# Tuning a minibinder against a bacterial DUF5675 protein

The target is a bacterial protein containing a DUF5675 domain, and the sequence here may cover only that part of it. Its binding site combines hydrophobic side chains on strands, aromatic rings on loops and a helical stretch bearing arginines.

Target sequence: MTELRLIRTYHPDGTNGVLQHDGKPICQTIELPWRNNRRMISCIPEGRYRLIRREHFKHGDQLAVSGVPGREAILIHPANFALSELQGCIAPVTKVIAPGKGVFSRVALERLKDIAYPALEAGEEVWLTIVQEGVL

The binder has 65 residues and meets this site mainly through its second and fourth helices.

Starting binder: DNADIKKVFELVEQGRAEELIAFLRAIGSKKFYRRMKEAAKKYTGFKSPDDKQELINAFEVLISQ

A model of the two together, with the target as the first chain:
Amino acid sequence: MTELRLIRTYHPDGTNGVLQHDGKPICQTIELPWRNNRRMISCIPEGRYRLIRREHFKHGDQLAVSGVPGREAILIHPANFALSELQGCIAPVTKVIAPGKGVFSRVALERLKDIAYPALEAGEEVWLTIVQEGVL
Amino acid sequence: DNADIKKVFELVEQGRAEELIAFLRAIGSKKFYRRMKEAAKKYTGFKSPDDKQELINAFEVLISQ
Repeated sequence: MTELRLIRTYHPDGTNGVLQHDGKPICQTIELPWRNNRRMISCIPEGRYRLIRREHFKHGDQLAVSGVPGREAILIHPANFALSELQGCIAPVTKVIAPGKGVFSRVALERLKDIAYPALEAGEEVWLTIVQEGVL
Repeated sequence: DNADIKKVFELVEQGRAEELIAFLRAIGSKKFYRRMKEAAKKYTGFKSPDDKQELINAFEVLISQ
């Protein structure tokens, strides 16, 4: 079983995060601000979610976050501007520049896939735990 | 300035994204970022269109600050 930990910091213009595996950072993240889990405008709730692999005919292999209350099609996919590009999904980035803005998202996604895809191919479950910074 | 442009493309070609980000932030100039965005559109040394677009997107983020 592979455990990933996303430690968020909330801002009015976006939610930033650090994604960890075995206590070590893989990359950073950007998401929409928290808006009470409202579709299209909010990041997803804190919690523990199973990651599954999805093949998309247009965008290739994708990771999906399953079991999110009241949400569908929550993916982990590339983006640089949370407010204009995300509707609830999580975008890995190599570096956050400002709330909800980051760079080299495709590089960061490949780092995440290098951990998650071998585990899923080996028949392991991959879990994502999302928490707020300062909450252990 | 032309030396700085060459340094950016060296780091891109070497796949050194974190060092490239640090270099770009140290320059801290929107004027330079706009010049680099235009230079990236013309640069022919990219290994793929995705690498080109990712660099252009990075300058868009930096300009937006």

All structures and binding outcomes here are predictions drawn from a computed model of the interface, with nothing measured. Each mutant is built on the running best and compared with it, and a mutation is carried forward only where stated.

## Helix 4 around target Phe104

The first mutant is Ala58Ile, at a binder alanine that rests against target Val103 and Phe104. It is predicted to bind far worse than the start, and the model finds no reliable way to seat it. The likely cause is crowding: where a methyl group fits closely, a branched side chain can hold the whole helix off the surface.

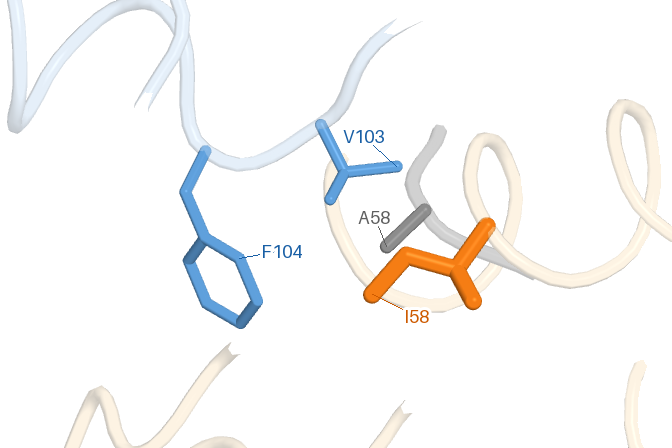
Ala58Ile beside target Val103 and Phe104, with the old side chain in gray, the new one in orange and target residues in blue. Throughout, dashed lines are the polar contacts of just the one model drawn; the text follows the consensus of the predictions, so the two can differ.

Glu54Asp shortens an acid that lies against target Phe104 and Arg106 and hydrogen-bonds to the backbone of Ser105 and Arg106. The mutation is expected to enhance affinity, and this mutant becomes the running best. Asp54 keeps those contacts and adds a hydrogen bond to the backbone of target Val107. Target Arg106 also gains a salt bridge with binder Asp50 and contact with binder Gln53, although Asp50 nears the like charge of target Glu110 and binder Leu62 leaves target Ile97. Backbone NH groups are exposed at the start of a helix, and the shorter acid probably fits those of the target better.

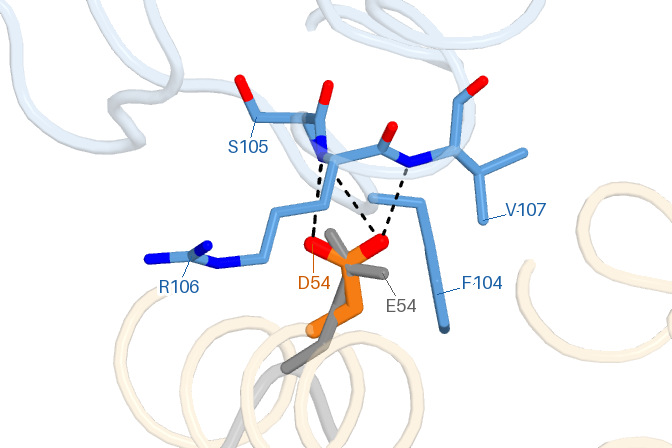
Glu54Asp with target Phe104, Ser105, Arg106 and Val107.

Next door, Leu55Ile alters a residue that only grazes target Phe104. The result is a much poorer predicted binder, with no dependable bound arrangement. So faint a contact does not explain the loss, though branching closer to the backbone may disturb the binder's own packing.

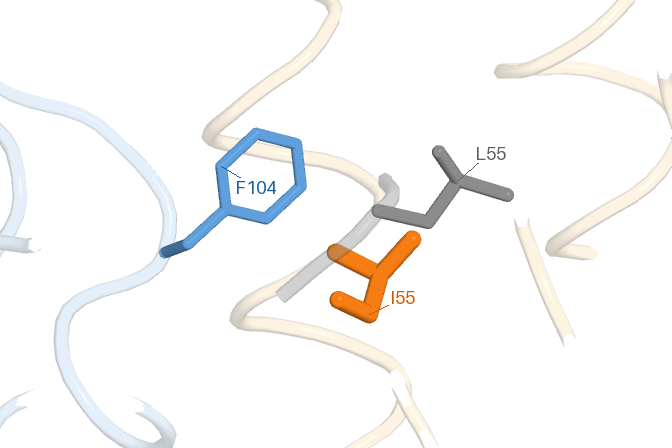
Leu55Ile near target Phe104.

## The target's strands and aromatic loops

On helix 2, Ile21Leu reshapes a side chain nestled among target Thr94, Lys95, Val103 and Phe104. It is predicted to impair binding. Leu21 keeps Lys95 and Val103 and reaches Ile97, but gives up Thr94 and Phe104. Binder Glu18 also loses its salt bridge to target Arg111, and binder Arg25 its contact with Ile97. Since leucine and isoleucine are the same size, shape is the probable cause.

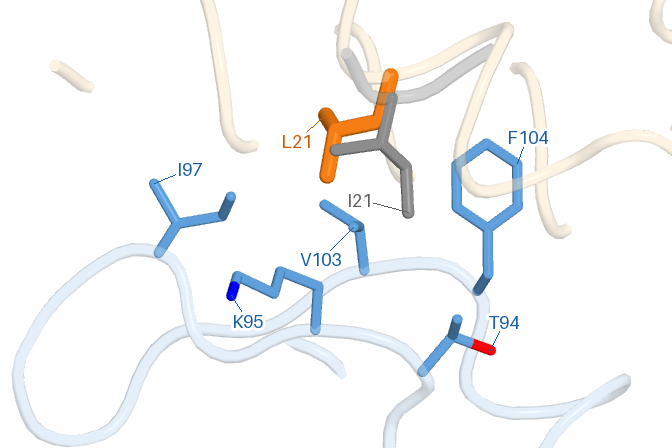
Ile21Leu among target Thr94, Lys95, Ile97, Val103 and Phe104.

Glu60Tyr puts an aromatic ring on helix 4, where the glutamate leans on target Phe81. Predicted binding is far worse, and the mutant cannot be placed with confidence. Neighboring rings can pack well together, but they need the right spacing, and tyrosine may be too bulky here.

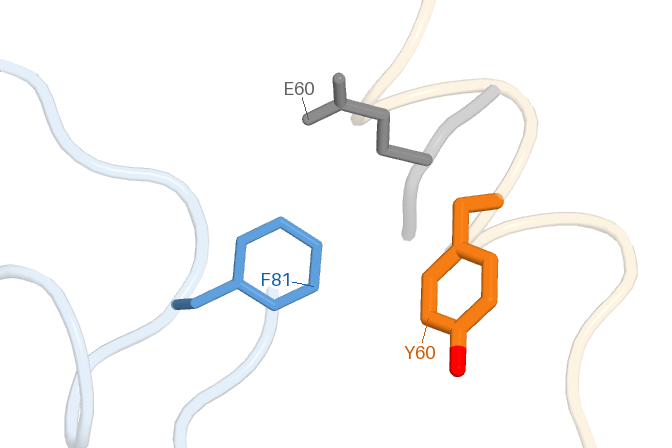
Glu60Tyr beside target Phe81.

Leu20Arg brings a charge to a binder position in contact with target Phe104. This is expected to reduce affinity sharply. Arg20 still touches the ring, while binder Asp54 gains a salt bridge to target Arg106 and loses its hydrogen bond to the Ser105 backbone. These and other mixed shifts do not readily explain so large a drop, which may reflect the cost of partly burying a charge.

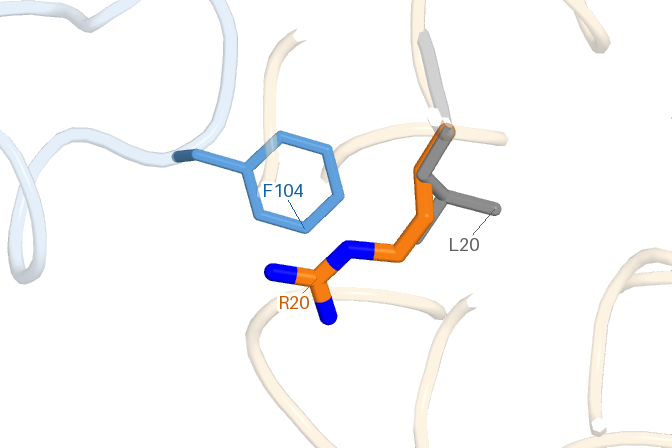
Leu20Arg next to target Phe104.

One turn away, Ala17Ile enlarges another binder residue that touches target Phe104. The mutant is predicted to bind better and takes over as the running best. Ile17 stays on the ring, while binder Leu62 regains target Ile97 and binder Val61 meets target Gly102. Target Arg106 switches its salt bridge from binder Asp50 to Asp54 and loses contact with Gln53. The larger hydrophobic side chain probably covers Phe104 more fully, using room that position 58 seems to lack.

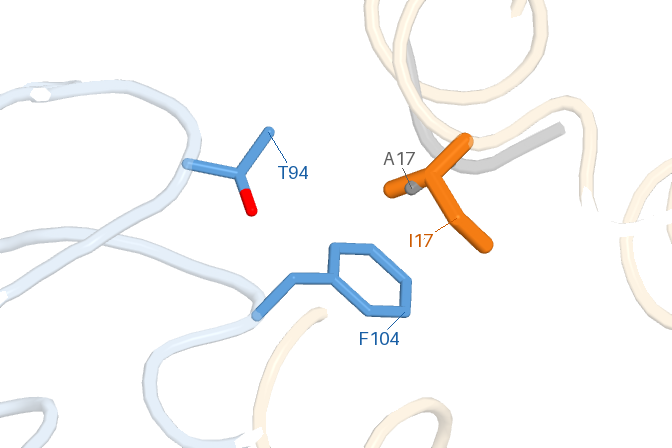
Ala17Ile with target Thr94 and Phe104.

Val61Glu changes a helix 4 residue surrounded by target Phe81, Ile97, Lys101, Gly102 and Val103. It is predicted to impair binding severely, and no trustworthy complex emerges. Despite the lysine, these surroundings are mostly nonpolar, so a carboxylate would probably shed its water with little in return.

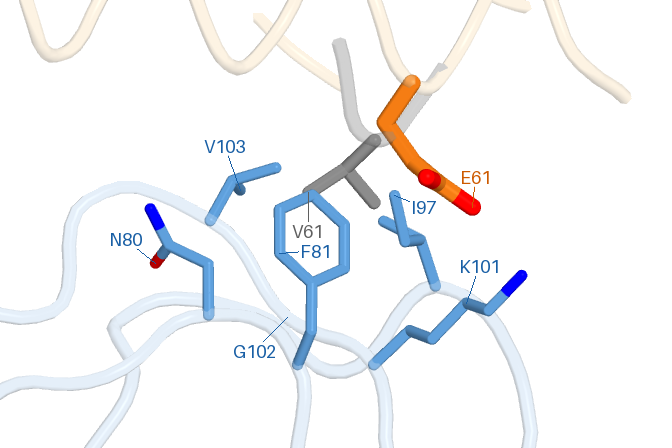
Val61Glu amid target Phe81, Ile97, Lys101, Gly102 and Val103.

## Charged residues around the site

Arg25His replaces a binder arginine that touches target Ile97 and sits near the like charge of target Lys95. Predicted binding is about the same, so Arg25 stays. The histidine makes no lasting contact with the target, and binder Glu18 slips off target Thr94. Relief from repulsion may offset the lost packing, or neither may matter much.

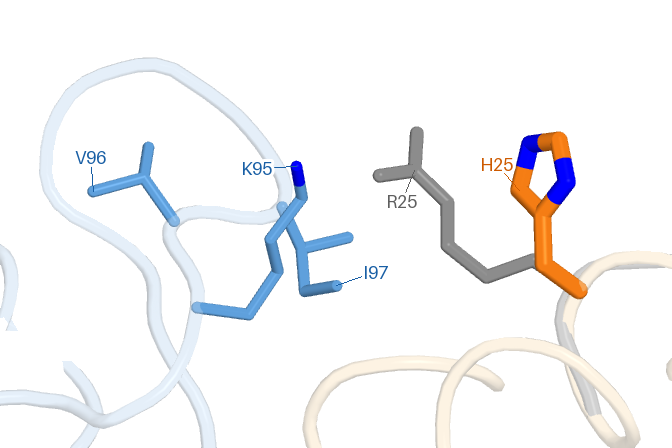
Arg25His near target Lys95, Val96 and Ile97.

Glu18Asp shortens the binder acid that contacts target Thr94 and forms a salt bridge with target Arg111. Expected affinity hardly moves, and the mutation is not kept. Asp18 holds the salt bridge but leaves Thr94, while binder Ile17 picks up target Val107. A flexible arginine can presumably reach either acid.

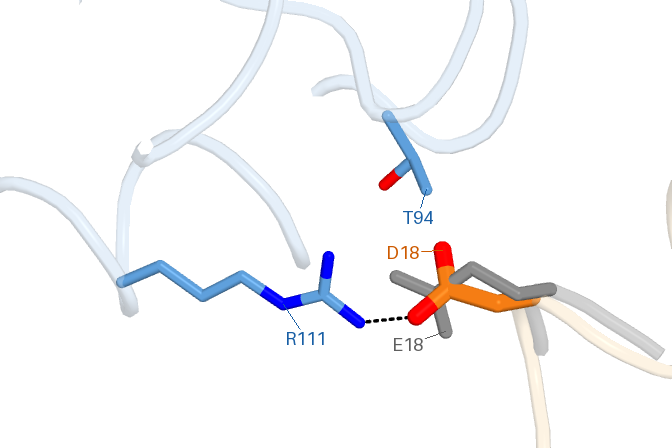
Glu18Asp with target Thr94 and Arg111.

Asp50Glu makes the opposite swap at a helix 4 residue lying against target Arg106. The mutant is predicted to bind about equally well, leaving the running best unchanged. Glu50 touches the same arginine, which suggests that exact length matters little here.

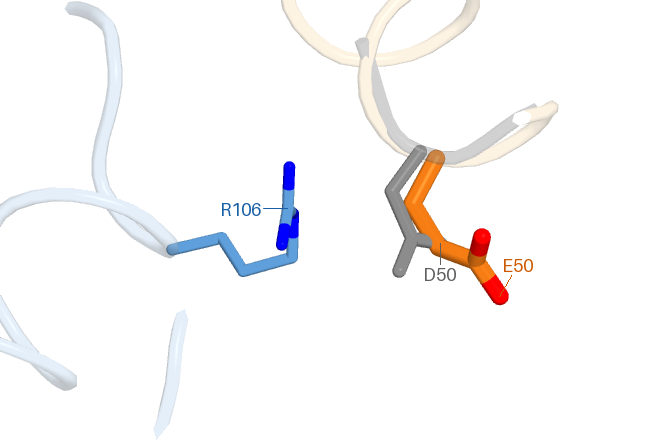
Asp50Glu beside target Arg106.

## Target Val103 and the Phe81 loop

Ile21Phe introduces a ring where the binder's isoleucine meets target Thr94, Lys95, Val103 and Phe104. A large loss of affinity is predicted, with no convincing placement of the binder. The space that accommodates isoleucine is probably too tight for a rigid phenyl group.

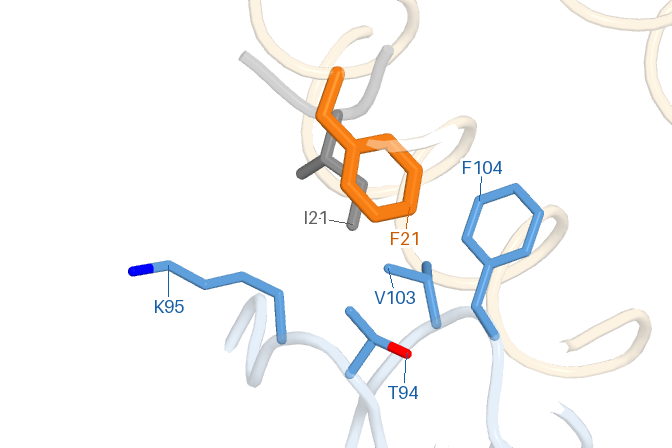
Ile21Phe, overlaid on the earlier design's pose, with target Thr94, Lys95, Val103 and Phe104.

Glu60Asp trims the binder acid resting on target Phe81. It is predicted to improve binding and joins Glu54Asp and Ala17Ile in the running best. Asp60 still touches Phe81. Elsewhere, binder Ile17 gains target Thr94 and Val107, binder Val61 loses target Gly102, and the salt bridge to target Arg106 returns from Asp54 to Asp50. The local contact does not explain the gain, but a shorter side chain may let the binder settle more closely, which would also fit the tyrosine result.

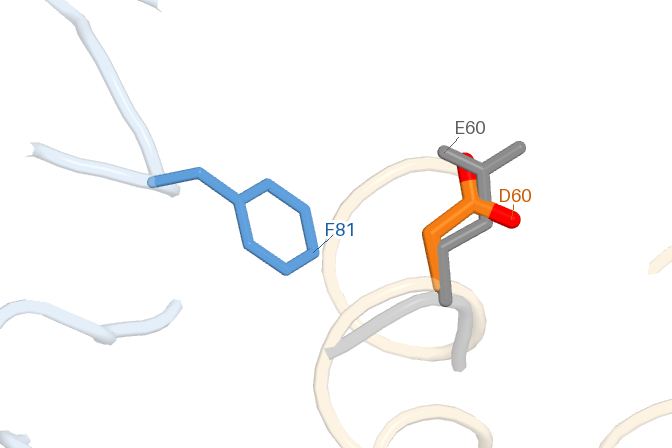
Glu60Asp beside target Phe81.

Ile21Gln offers a polar amide in place of the isoleucine that touches target Thr94, Lys95, Val103 and Phe104. This mutant is a far poorer predicted binder, and its position on the target is uncertain. Glutamine likely sacrifices hydrophobic packing while burying an amide that lacks good hydrogen-bond partners.

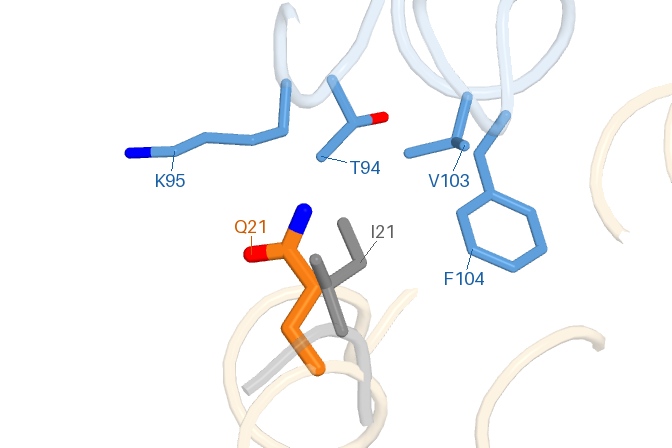
Ile21Gln among target Thr94, Lys95, Val103 and Phe104.

## Hydrogen bonds along helix 4

Asn57Asp turns a binder amide into an acid where it touches and hydrogen-bonds to target Asn80. Binding is predicted to be essentially unchanged, and Asn57 is retained. Asp57 loses the hydrogen bond but stays against Asn80, which binder Val61 now touches too. That bond seems to contribute little, perhaps because water can replace it.

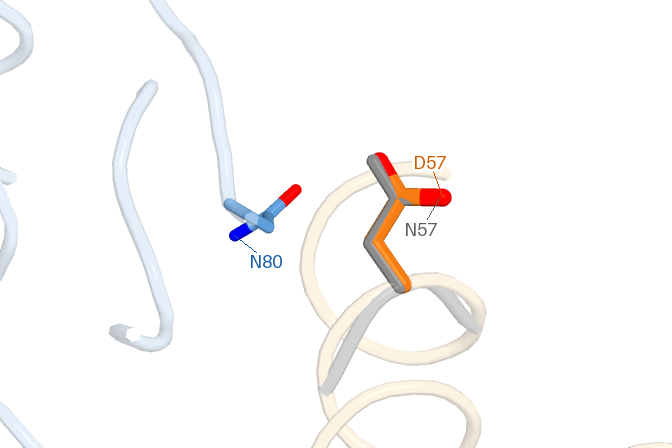
Asn57Asp next to target Asn80.

Asp54Asn is the reverse exchange, at the binder residue that contacts target Phe104 and Arg106 and bonds to the backbone from Ser105 to Val107. It is expected to reduce affinity greatly, and the model yields no reliable complex. Asparagine is nearly the same shape, but it lacks the charge and trades an acceptor oxygen for a donor. The start of the target helix therefore appears to favor a carboxylate, which glutamate and aspartate both supply.

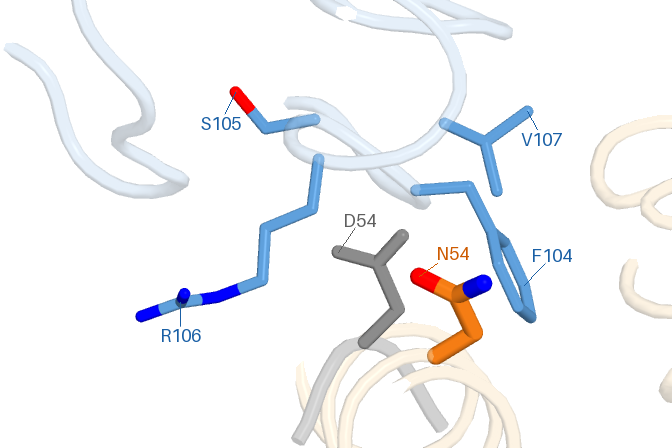
Asp54Asn, overlaid on the earlier design's pose, with target Phe104, Ser105, Arg106 and Val107.

## The target strand from Thr94 to Ile97

Leu62Val shrinks a binder side chain that reaches target Ile97. The mutant is predicted to bind much worse, with no well-defined bound position. Valine may fall short of Ile97, and it also suits helices less well. The contact alone is an incomplete explanation, since Glu54Asp loses it and still improves predicted binding.

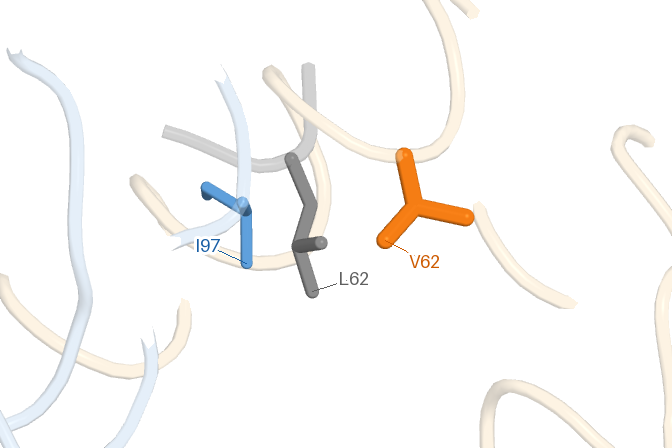
Leu62Val near target Ile97.

Arg25Leu removes the binder's charge near target Lys95, at a residue that also lies on target Ile97. Expected affinity stays level, and the running best keeps its arginine. Leu25 only brushes Ile97. Taken with the histidine mutant, this suggests that position 25 contributes little overall.

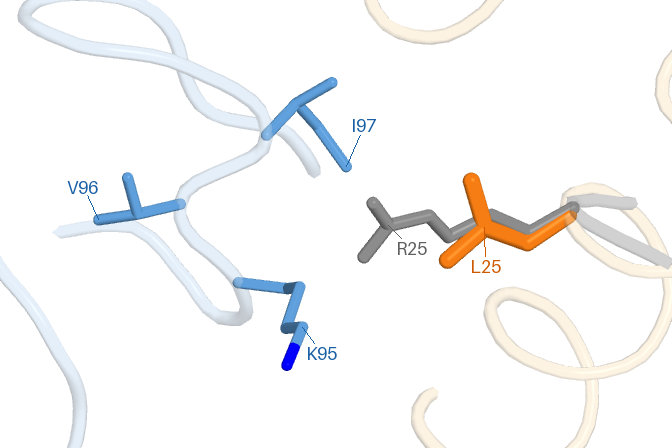
Arg25Leu near target Lys95, Val96 and Ile97.

Ile21Leu is tried again, now with Ile17 and Asp60 in the binder and Ile21 still against target Thr94, Lys95, Val103 and Phe104. It is predicted to bind worse here too. Leu21 again loses Thr94 and Phe104, and binder Glu18 also parts from Thr94. The same result in two backgrounds supports the inference that this spot favors isoleucine's shape.

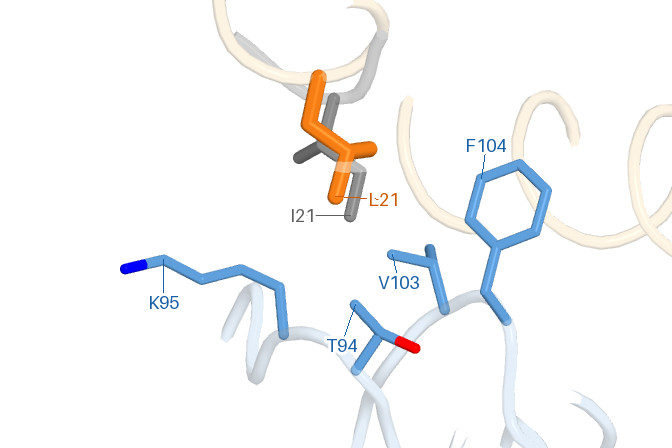
Ile21Leu with target Thr94, Lys95, Val103 and Phe104.

## The whole interface

The best design overall is Ala17Ile+Glu54Asp+Glu60Asp. It is predicted to bind far better than the start, and its interface is modelled with confidence.

Final binder: DNADIKKVFELVEQGRIEELIAFLRAIGSKKFYRRMKEAAKKYTGFKSPDDKQDLINAFDVLISQ

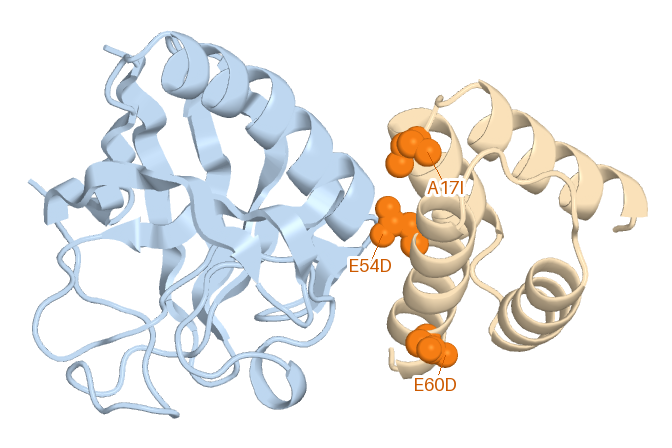
The final complex, with the target in pale blue, the binder in pale orange and the side chains that differ from the start as orange spheres.

The predictions favor a closely fitted hydrophobic face over target Ile97, Val103 and Phe104. On the binder, that means isoleucine at 17 and 21, leucine at 20 and 62, valine at 61 and a small alanine at 58. Leucine is also preferred to isoleucine at 55, despite its marginal contact.

Among the polar positions, they favor aspartate at 54, facing the backbone of target Ser105 to Val107, and aspartate at 60, beside target Phe81. Binder positions 18, 25, 50 and 57 tolerate the substitutions tried, with either acid serving at 18 and 50, near target Arg111 and Arg106.

The changes to avoid, by these predictions, are added bulk at 21, 58 or 60, polar or charged groups at 20, 21 or 61, and loss of the negative charge at 54. Even swaps among leucine, isoleucine and valine reduce predicted affinity at 21, 55 and 62, so this target appears to need the right side-chain shape as well as the right chemistry.